Changing a minibinder against a ubiquitin-like protease domain

A tryptophan on one of the target's helices is the landmark of this site, with a second tryptophan on a loop. The target is a ubiquitin-like protease family profile domain-containing protein from Sordariales, and the binder is a 63-residue chain with two helices. Structures and outcomes alike are computed: each binding change reflects how a prediction model judges the variant's interface, and nothing is measured.

Target sequence: MIVKAMGSKLGLAPGRLLGATSIWSDRVAAFARAPRRRQLPVLTPSKPYLSYHDILLTSDDIVSLKYDWLTDNNIAFWEEWLEREVLPKYPRAHIVLLRPSITFLLMQAIDLKSIGSALPDFKKTTHIFLPVNDSRDRERADGGSHWSLLVVSVIDRVAFHYDSLGGANFYEAQKCTDRLGRVLGMPLRFHQMEDSPQQGNNSDCGVYVCIVMRHLLIKRLLNANSNEKVSMSMANKVIDSAGGRKEMMQIIESLRKEGERRRSLSPMSTSSKSGSSKTPPRIE

Starting binder: SLIEEYQKEHKELAKFFREIRRLKKKYKLDDESQKEADELIEELKEEIQEVLKVIKILQKANQ

A model of the two together, with the target as the first chain:
């Protein structure tokens, strides 16, 4: 017998909650129509903070990592770090961590054949991790406001979708799965992970992506024997998003210290004296 | 089902939350518009949290 303690346990009338979306649709539309909201921001270039292989983190990226929604550059850095620090220990693994910009291109391209040169070679790939965003307007290339994670097993021809905001990216993830399947030349089943960890505040979705990505990569896929079935369930996993932000910052600060150490050992380091240097610490 | 109805409402509220955040990121808002956006965001956070609580209770009841 299912206990019908729904709204009574919360003290909420079910009809009240279900009736909210039309009111909100009107309020958001009114806000969006105001003429003052159509001006584009005047952006000052953000100062470089760390050059890590193919990733240039800026001060704006750091502010976002500490206090706000993660930038695509934050997630790309995390993927670069995993690729550089973890994957080389597993030379037989063929796992692709697709960058957010490439996932966006996969989602937006009119002709999938036209983007083939931008995609990695998937010939030997067993798994693909894709950070998914919720871009709603093909005319606006500044990205979405919600991150979720799609993990594709090419071997099993299935996509697992992890969304810390209750399936908010369900449509986007299904579309991404279909388009990736066309690129791979195979149909992919789509599996919405309904027991995926859920965020407690609205700015942590990118942090959830990063933490789930590392867990699935290291603790599940890389840790498995080749003949064992790997569980892709994140059920009952508790995500410490504040701890995740702190850890990512600690990694970045450690890399900055190492970059400064390498700069001070350079024969041409005199250009960095007197605080006149405009180049960030660099790891190559 | 009742779970599905609340999941649908959660998805719609999340879409509204994302739209306001996207507008804040894309446009330079005057002080009045910034305050209005912040108020809408806080109200949406509360609505989303209430809907999430209901969904979790219903999911647990279905075990």
């Amino acid at each position: 017998m299912i206990v019908k303690a729904m709204g009574s346990k919360l003290g909420l009338a079910p009809g009240r909650l279900l009736g909210a979306t039309s009111i909100w649709s009107d309020r958001v539309a009114a806000f969006a129509r105001a003429p003052r909201r159509r001006q584009l921001p005047v952006l000052t270039p953000s100062k470089p903070y760390l050059s890590y292989h193919d990733i240039l983190l800026t001060s704006d990226d750091i502010v976002s990592l500490k206090y706000d929604w993660l930038t695509d550059n934050n997630i790309a850095f995390w993927e670069e770090w995993l690729e550089r620090e973890v994957l080389p220990k597993y030379p037989r693994a063929h796992i692709v961590l697709l960058r957010p910009s490439i996932t966006f291109l996969l989602m937006q391209a009119i002709d999938l054949k036209s983007i083939g040169s931008a995609l990695p070679d998937f010939k030997k790939t067993t798994h693909i991790f894709l950070p998914v965003n919720d871009s709603r307007d093909r005319e606006r290339a500044d990205g979405g406001s919600h991150w979720s994670l799609l993990v594709v097993s090419v071997i099993d021809r299935v996509a697992f979708h992890y969304d810390s905001l209750g399936g908010a990216n369900f449509y986007e993830a299904q579309k991404c799965t279909d388009r990736l399947g066309r690129v791979l030349g195979m149909p992919l089943r789509f599996h919405q992970m309904e027991d995926s960890p859920q965020q407690g505040n609205n700015s942590d979705c990118g942090v959830y992506v990063c933490i789930v990505m590392r867990h699935l990569l290291i603790k599940r896929l890389l840790n498995a024997n080749s003949n064992e079935k790997v569980s892709m369930s994140m059920a009952n996993k508790v995500i410490d998003s504040a701890g995740g932000r702190k850890e990512m910052m600690q990694i970045i600060e450690s890399l900055r210290k190492e970059g400064e150490r390498r700069r001070s050992l350079s024969p041409m380091s005199t250009s960095s004296k007197s605080g006149s240097s405009k180049t960030p610490p660099r790891i190559e | 089902s009742l779970i599905e109805e609340y999941q649908k409402e959660h998805k719609e509220l999340a879409k509204f939350f994302r739209e306001i955040r996207r507008l804040k990121k894309k446009y330079k808002l005057d002080d009045e518009s910034q305050k209005e956006a912040d108020e809408l965001i806080e109200e949406l956070k509360e609505e989303i949290q209430e809907v999430l609580k209901v969904i979790k209770i219903l999911q647990k009841a279905n075990q």

Each trial changes the binder and is compared with the template, the best design so far.

1. Would A61G disrupt binding to the target? Prediction: no, binding looks undisturbed. Neither alanine nor glycine makes steady contact from this position late in the binder's second helix, so the lost methyl group probably matters little. The template stays.

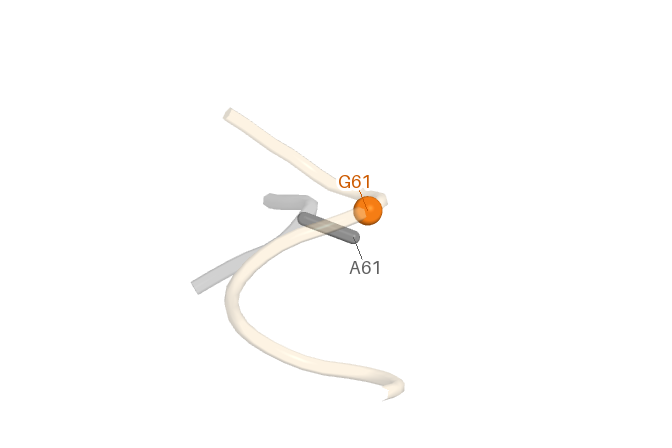
A61G, with no target residue near enough to draw; close-ups show old side chains gray, new ones orange and target residues blue. Throughout, dashed lines are the polar contacts of just the one model drawn; the discussion ignores those that don't recur across predictions.

2. Is the F17I, E19W, Q49S variant worth pursuing? Prediction: not for binding, which is about unchanged. On the binder's first helix, Ile17 keeps target Trp69 but loses Asn202, while the bulky Trp19 extends its reach from target Val28 to Ala29 and Ala32. Binder Ser49 has no steady partner. The pose shifts, and gains may offset losses. The template stays.

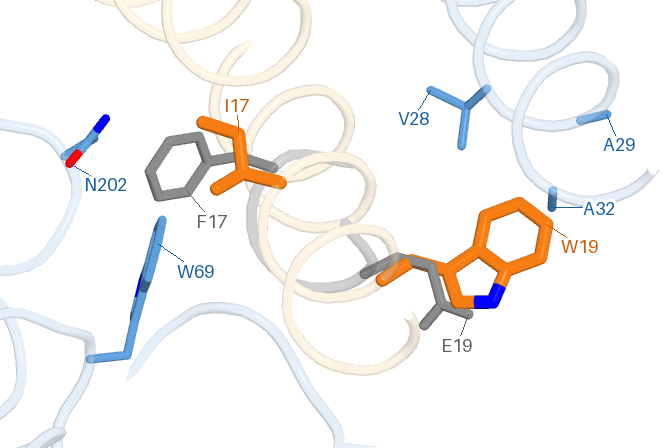
E19W and F17I with target Val28, Ala29, Ala32, Trp69 and Asn202.

3. Should E50K bind worse than the template? Prediction: no, about the same. Glu50, on the binder's second helix, only grazes target Leu12 and Leu17; lysine rests against Leu12, presumably using its hydrocarbon stem. Contacts come and go elsewhere, and the change is not kept.

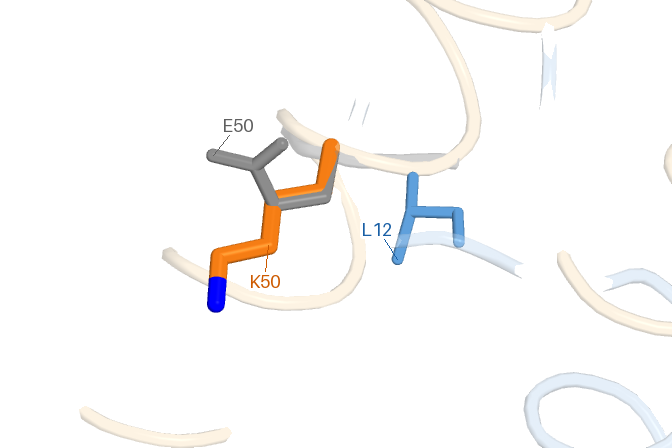
E50K with target Leu12.

4. What happens to binding with E5R, E12D and E36P? Prediction: it gets weaker, and the model cannot place the binder reliably. In the template, binder Glu5 and Glu12 lie against target Leu18 and Thr21, while Glu36 touches target Phe31 and forms salt bridges with Arg36 and Arg37. Proline removes that charge and may distort the second helix, but no change is tested alone. All are dropped.

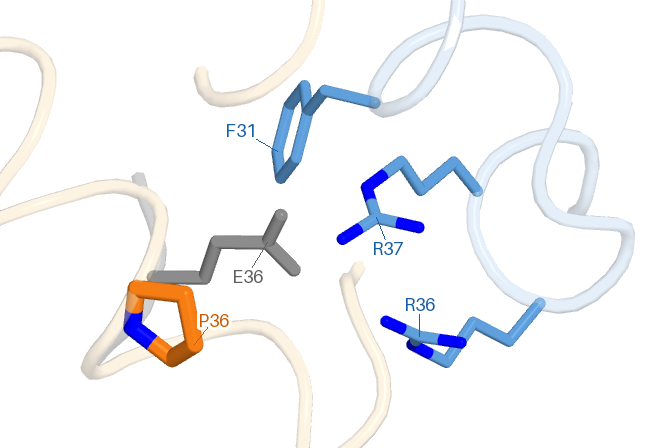
E36P, laid onto the earlier pose, with target Phe31, Arg36 and Arg37.

5. Does L23Y bind more tightly or more loosely than the template? Prediction: neither; it binds about as well. Leu23, on the binder's first helix, covers target Phe31 and Ala32. Tyrosine keeps Phe31 and trades Ala32 for packing and a hydrogen bond with Arg38. A ring seems to fit without advantage, so leucine stays.

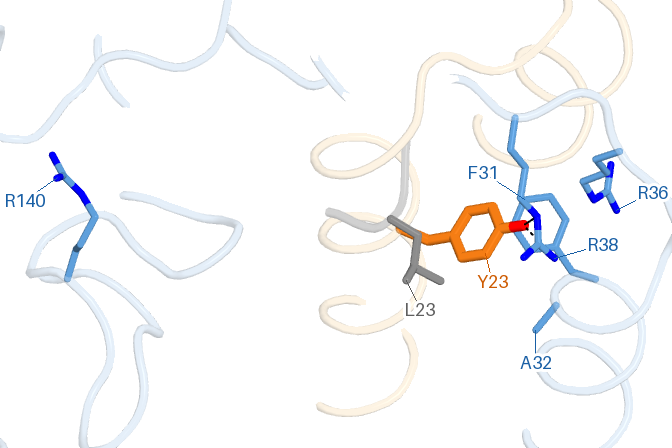
L23Y with target Phe31, Ala32, Arg36, Arg38 and Arg140.

6. Would K26Y, I48L and Q49E disrupt binding? Prediction: no, they greatly enhance it. At the end of the binder's first helix, Lys26 only brushes target Gln39 and Pro41, whereas Tyr26 makes a backbone-to-backbone hydrogen bond with target Val42. Binder Leu48 and Glu49 contact the target only faintly. The pose shifts, bringing binder Gln7 against target Leu165, Gly166 and Gly167. Better overall seating may explain the gain, which cannot be assigned to one change. This variant becomes the template.

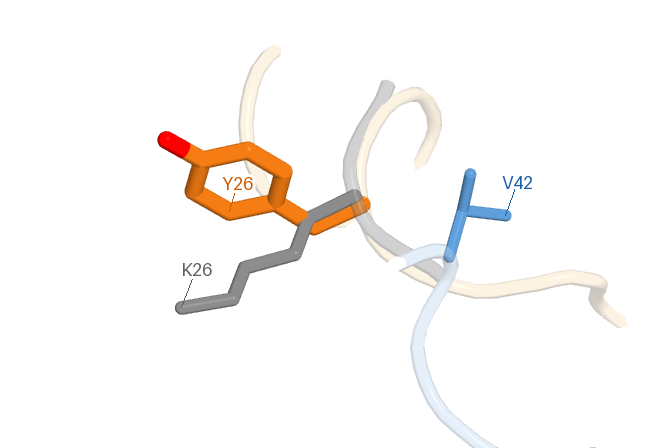
K26Y with target Val42.

7. Is L44R worth pursuing for binding? Prediction: no, it binds far worse, with no trustworthy pose. Leu44, on the binder's second helix, lies against target Trp24. Arginine probably forces a charge into a hydrophobic contact where it is poorly compensated. Leucine stays.

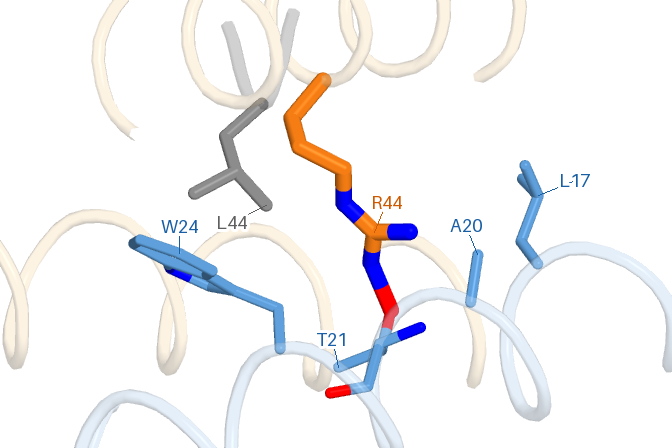
L44R with target Leu17, Ala20, Thr21 and Trp24.

8. Should the E19L, E49A, K56F variant bind worse than the template? Prediction: yes, far worse. Binder Leu19 keeps target Val28, Ala49 still grazes target Asn202, and Phe56 loses the lysine's faint contact with target Gln199 and Gly200. Three charged side chains disappear, but these small contact differences do not explain the drop. The template stays.

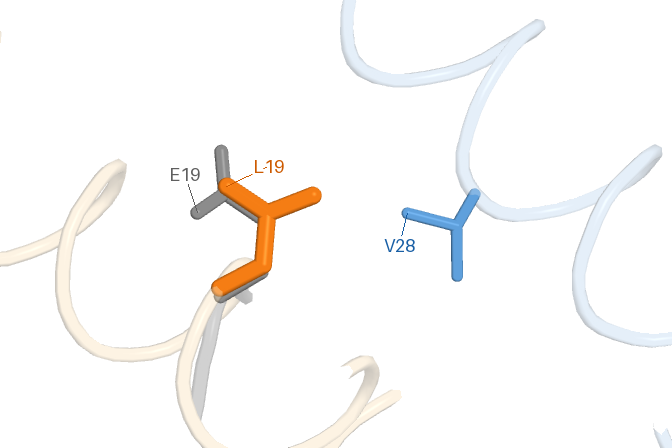
E19L with target Val28.

9. What happens to binding with E9R, Y27N and L58R? Prediction: it gets much weaker, and the binder's placement becomes uncertain. In the template, binder Glu9 meets target Thr21, loop residue Tyr27 lies on target Pro41, and Leu58 has no steady partner. Added positive charge or the lost ring could be responsible; the trial cannot separate them. None is kept.

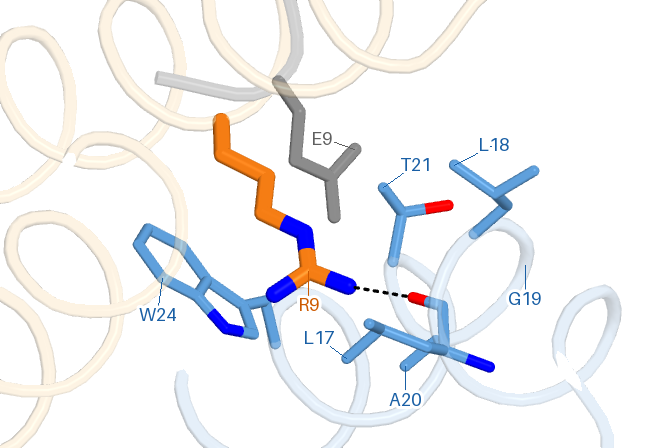
E9R with target Leu17, Leu18, Thr21 and Trp24.

10. Does L23I bind more tightly or more loosely than the template? Prediction: neither; it is comparable. Isoleucine covers target Phe31 and Ala32 just as leucine does. Together with the tyrosine result, this suggests the patch accepts several hydrophobic shapes. The template stays.

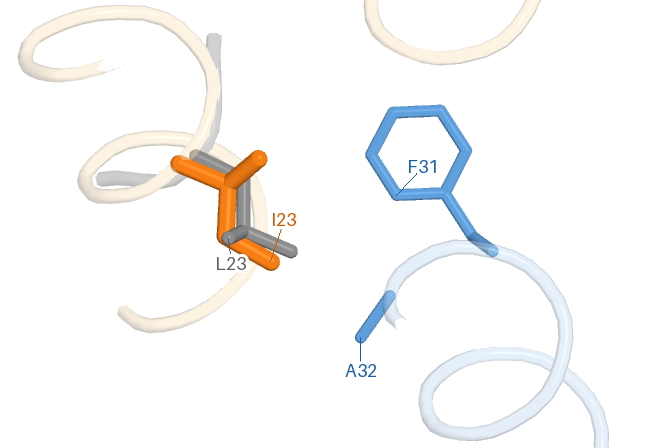
L23I with target Phe31 and Ala32.

11. Would L44Y disrupt binding? Prediction: no, binding looks undisturbed. Tyrosine keeps the contact with target Trp24, hydrogen-bonds to its backbone and reaches Val28, while binder Leu40 loses touch with Trp24. Since a large ring is tolerated, arginine's problem is more likely charge than size. Leucine stays.

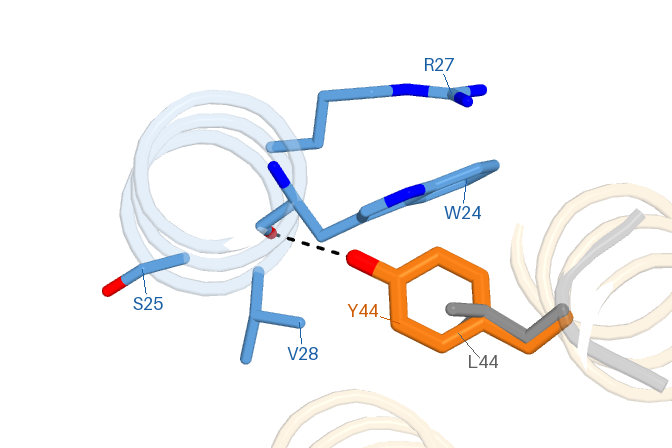
L44Y with target Trp24, Ser25, Arg27 and Val28.

12. Is Q59H worth pursuing for binding? Prediction: yes, it binds better. Gln59, late in the binder's second helix, touches and hydrogen-bonds to target Gln198. Histidine instead packs against target Gly166, Glu194 and Gln198 and bonds to the Glu194 backbone. Binder Glu4 also gains target Tyr171, and Gln7 rearranges its contacts. A flat, polar ring seems to suit this loop surface. The variant becomes the template.

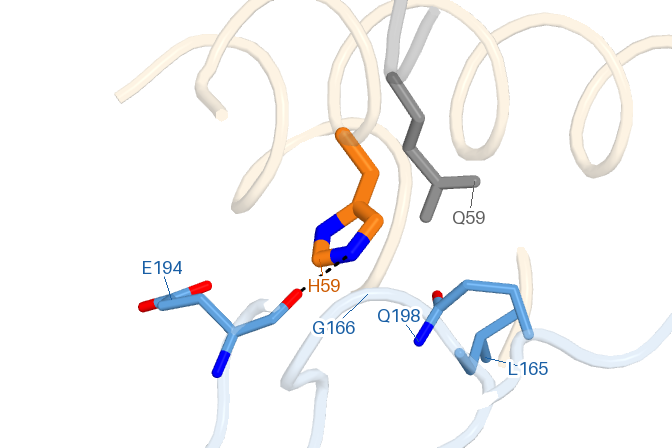
Q59H with target Leu165, Gly166, Glu194 and Gln198.

13. Should R18W bind worse than the template? Prediction: yes, worse. Arg18, on the binder's first helix, lies against target Trp69 and hydrogen-bonds to the Gly144 backbone. Tryptophan touches target Asp68 and Trp69 but loses that bond. Extra aromatic surface apparently cannot replace a long, flexible hydrogen-bond donor, so arginine stays.

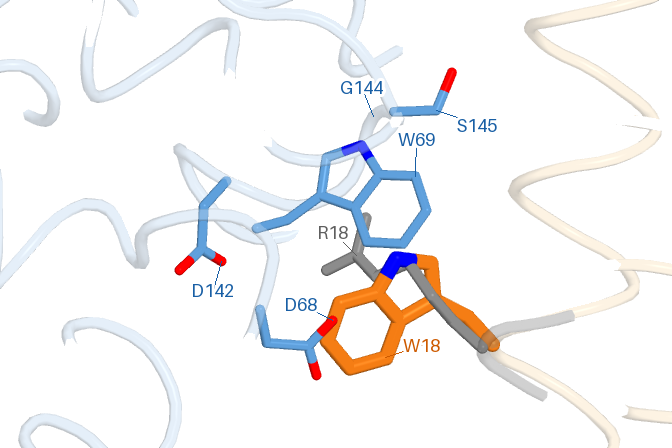
R18W with target Asp68, Trp69, Asp142, Gly144 and Ser145.

14. What happens to binding with Y6R, D30K and E50F? Prediction: it gets much weaker. Binder Arg6 loses the tyrosine's packing on target Leu18, and Lys30 replaces an acid that grazes target Arg36. Binder Phe50 gains packing on target Leu10 and Leu12, but His59 loses its packing on target Glu194. The missing ring and added positive charges are plausible causes, though none is isolated. The template stays.

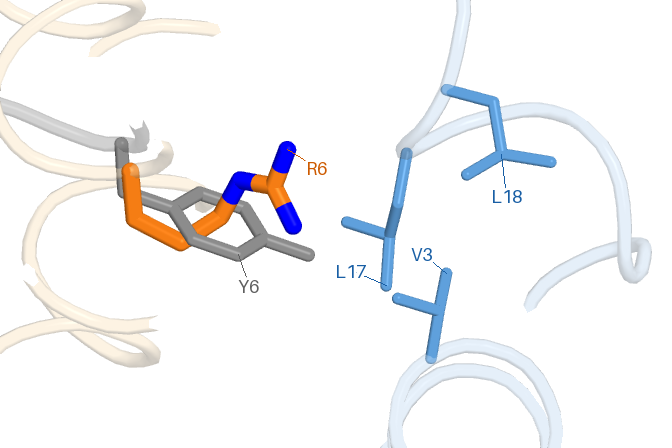
Y6R with target Val3, Leu17 and Leu18.

15. Does Q7L bind more tightly or more loosely than the template? Prediction: much more loosely, with no dependable pose. Gln7, early in the binder's first helix, hydrogen-bonds to the backbone of target Leu165 and Gly166 and touches Ala168. Leucine's side chain cannot make those bonds, which probably anchor this end of the helix. Glutamine stays.

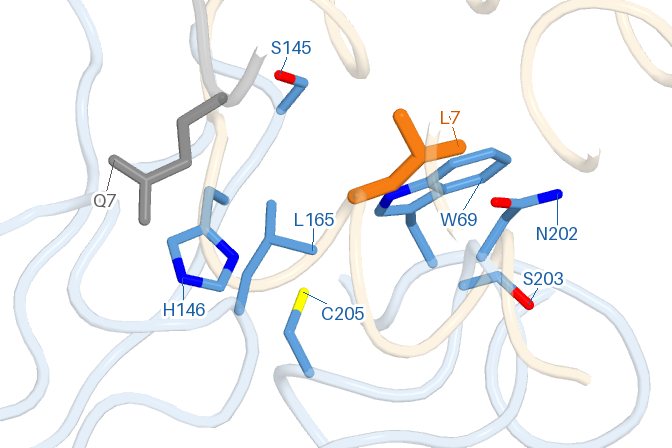
Q7L, laid onto the earlier pose, with target Trp69, His146, Leu165 and Asn202.

16. Would L13Q, L23I and I55Q disrupt binding? Prediction: yes, severely. Binder Gln13 still meets target Trp24, and Gln55 still meets target Leu165, but polar amides now occupy hydrophobic contacts. Binder Glu4 also loses target Tyr171. Ile23 keeps its partners and is neutral alone on the earlier template, so suspicion falls on one or both glutamines. The template stays.

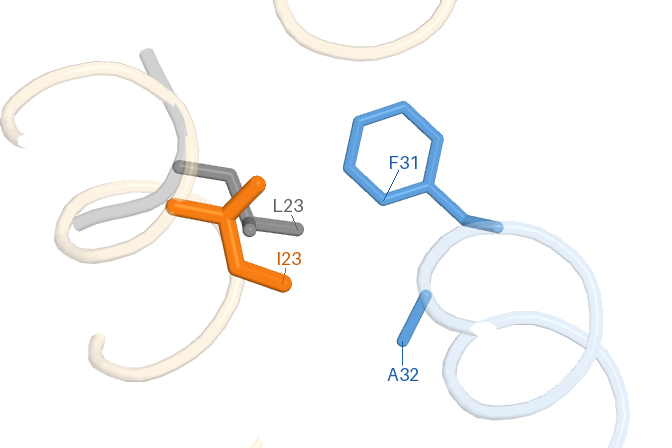
L23I with target Phe31 and Ala32.

17. Is the L44V, L52N, V54L variant worth pursuing? Prediction: no, it binds worse. Along the binder's second helix, Val44 still touches target Trp24, and Leu54 adds target Leu10 to the Leu12 contact. Binder Asn52 only skims target Asn201 and Asn202, where leucine packs against both. That looser fit may contribute, as may the smaller valine. The template stays.

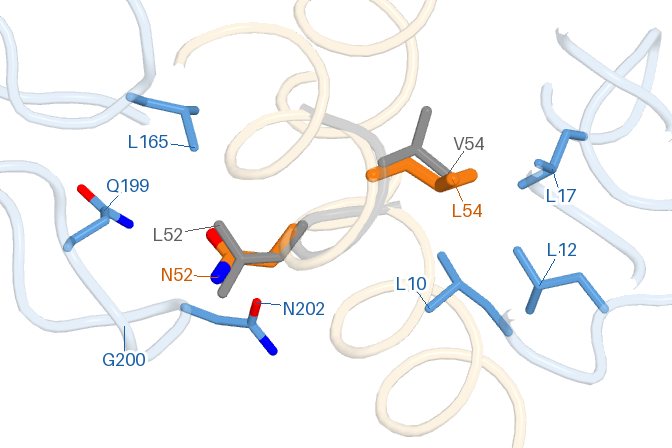
L52N and V54L with target Leu10, Leu12, Leu165, Gln199, Gly200 and Asn202.

The best design overall comes from trial 12 and carries K26Y, I48L, Q49E and Q59H. It is predicted to bind far better than the starting binder, with a confidently modelled interface.

Final binder: SLIEEYQKEHKELAKFFREIRRLKKYYKLDDESQKEADELIEELKEELEEVLKVIKILHKANQ

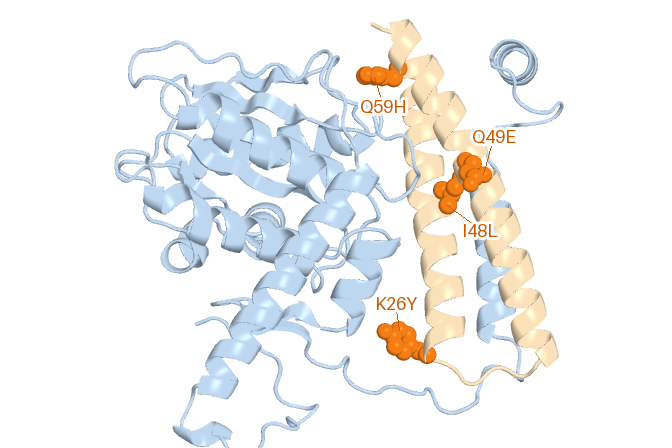
The final complex, with the target pale blue, the binder pale orange and side chains that differ from the start as orange spheres.

The predictions favor a hydrophobic face against target Trp24, Val28 and Phe31, supplied by binder Leu13, Phe16, Ile20, Leu23, Leu40 and Leu44. Position 23 accepts leucine, isoleucine or tyrosine, and position 44 accepts leucine or tyrosine.

At the target's loops, they favor side chains that hydrogen-bond to backbone: binder Gln7 to target Leu165 and Gly166, Arg18 to Gly144, and His59 to Glu194. They also favor Tyr26, Leu48 and Glu49 as a set, with the tyrosine reaching target Val42, Leu43 and Asp60 in the final model.

The clearest things to avoid are arginine at binder position 44 and trading the polar side chains at 7 or 18 for leucine or tryptophan, respectively. Combined changes suggest, less firmly, keeping Tyr6, Tyr27 and the acidic Glu36, and avoiding polar replacements at 13, 52 and 55. Extra contacts alone do not ensure better predicted binding.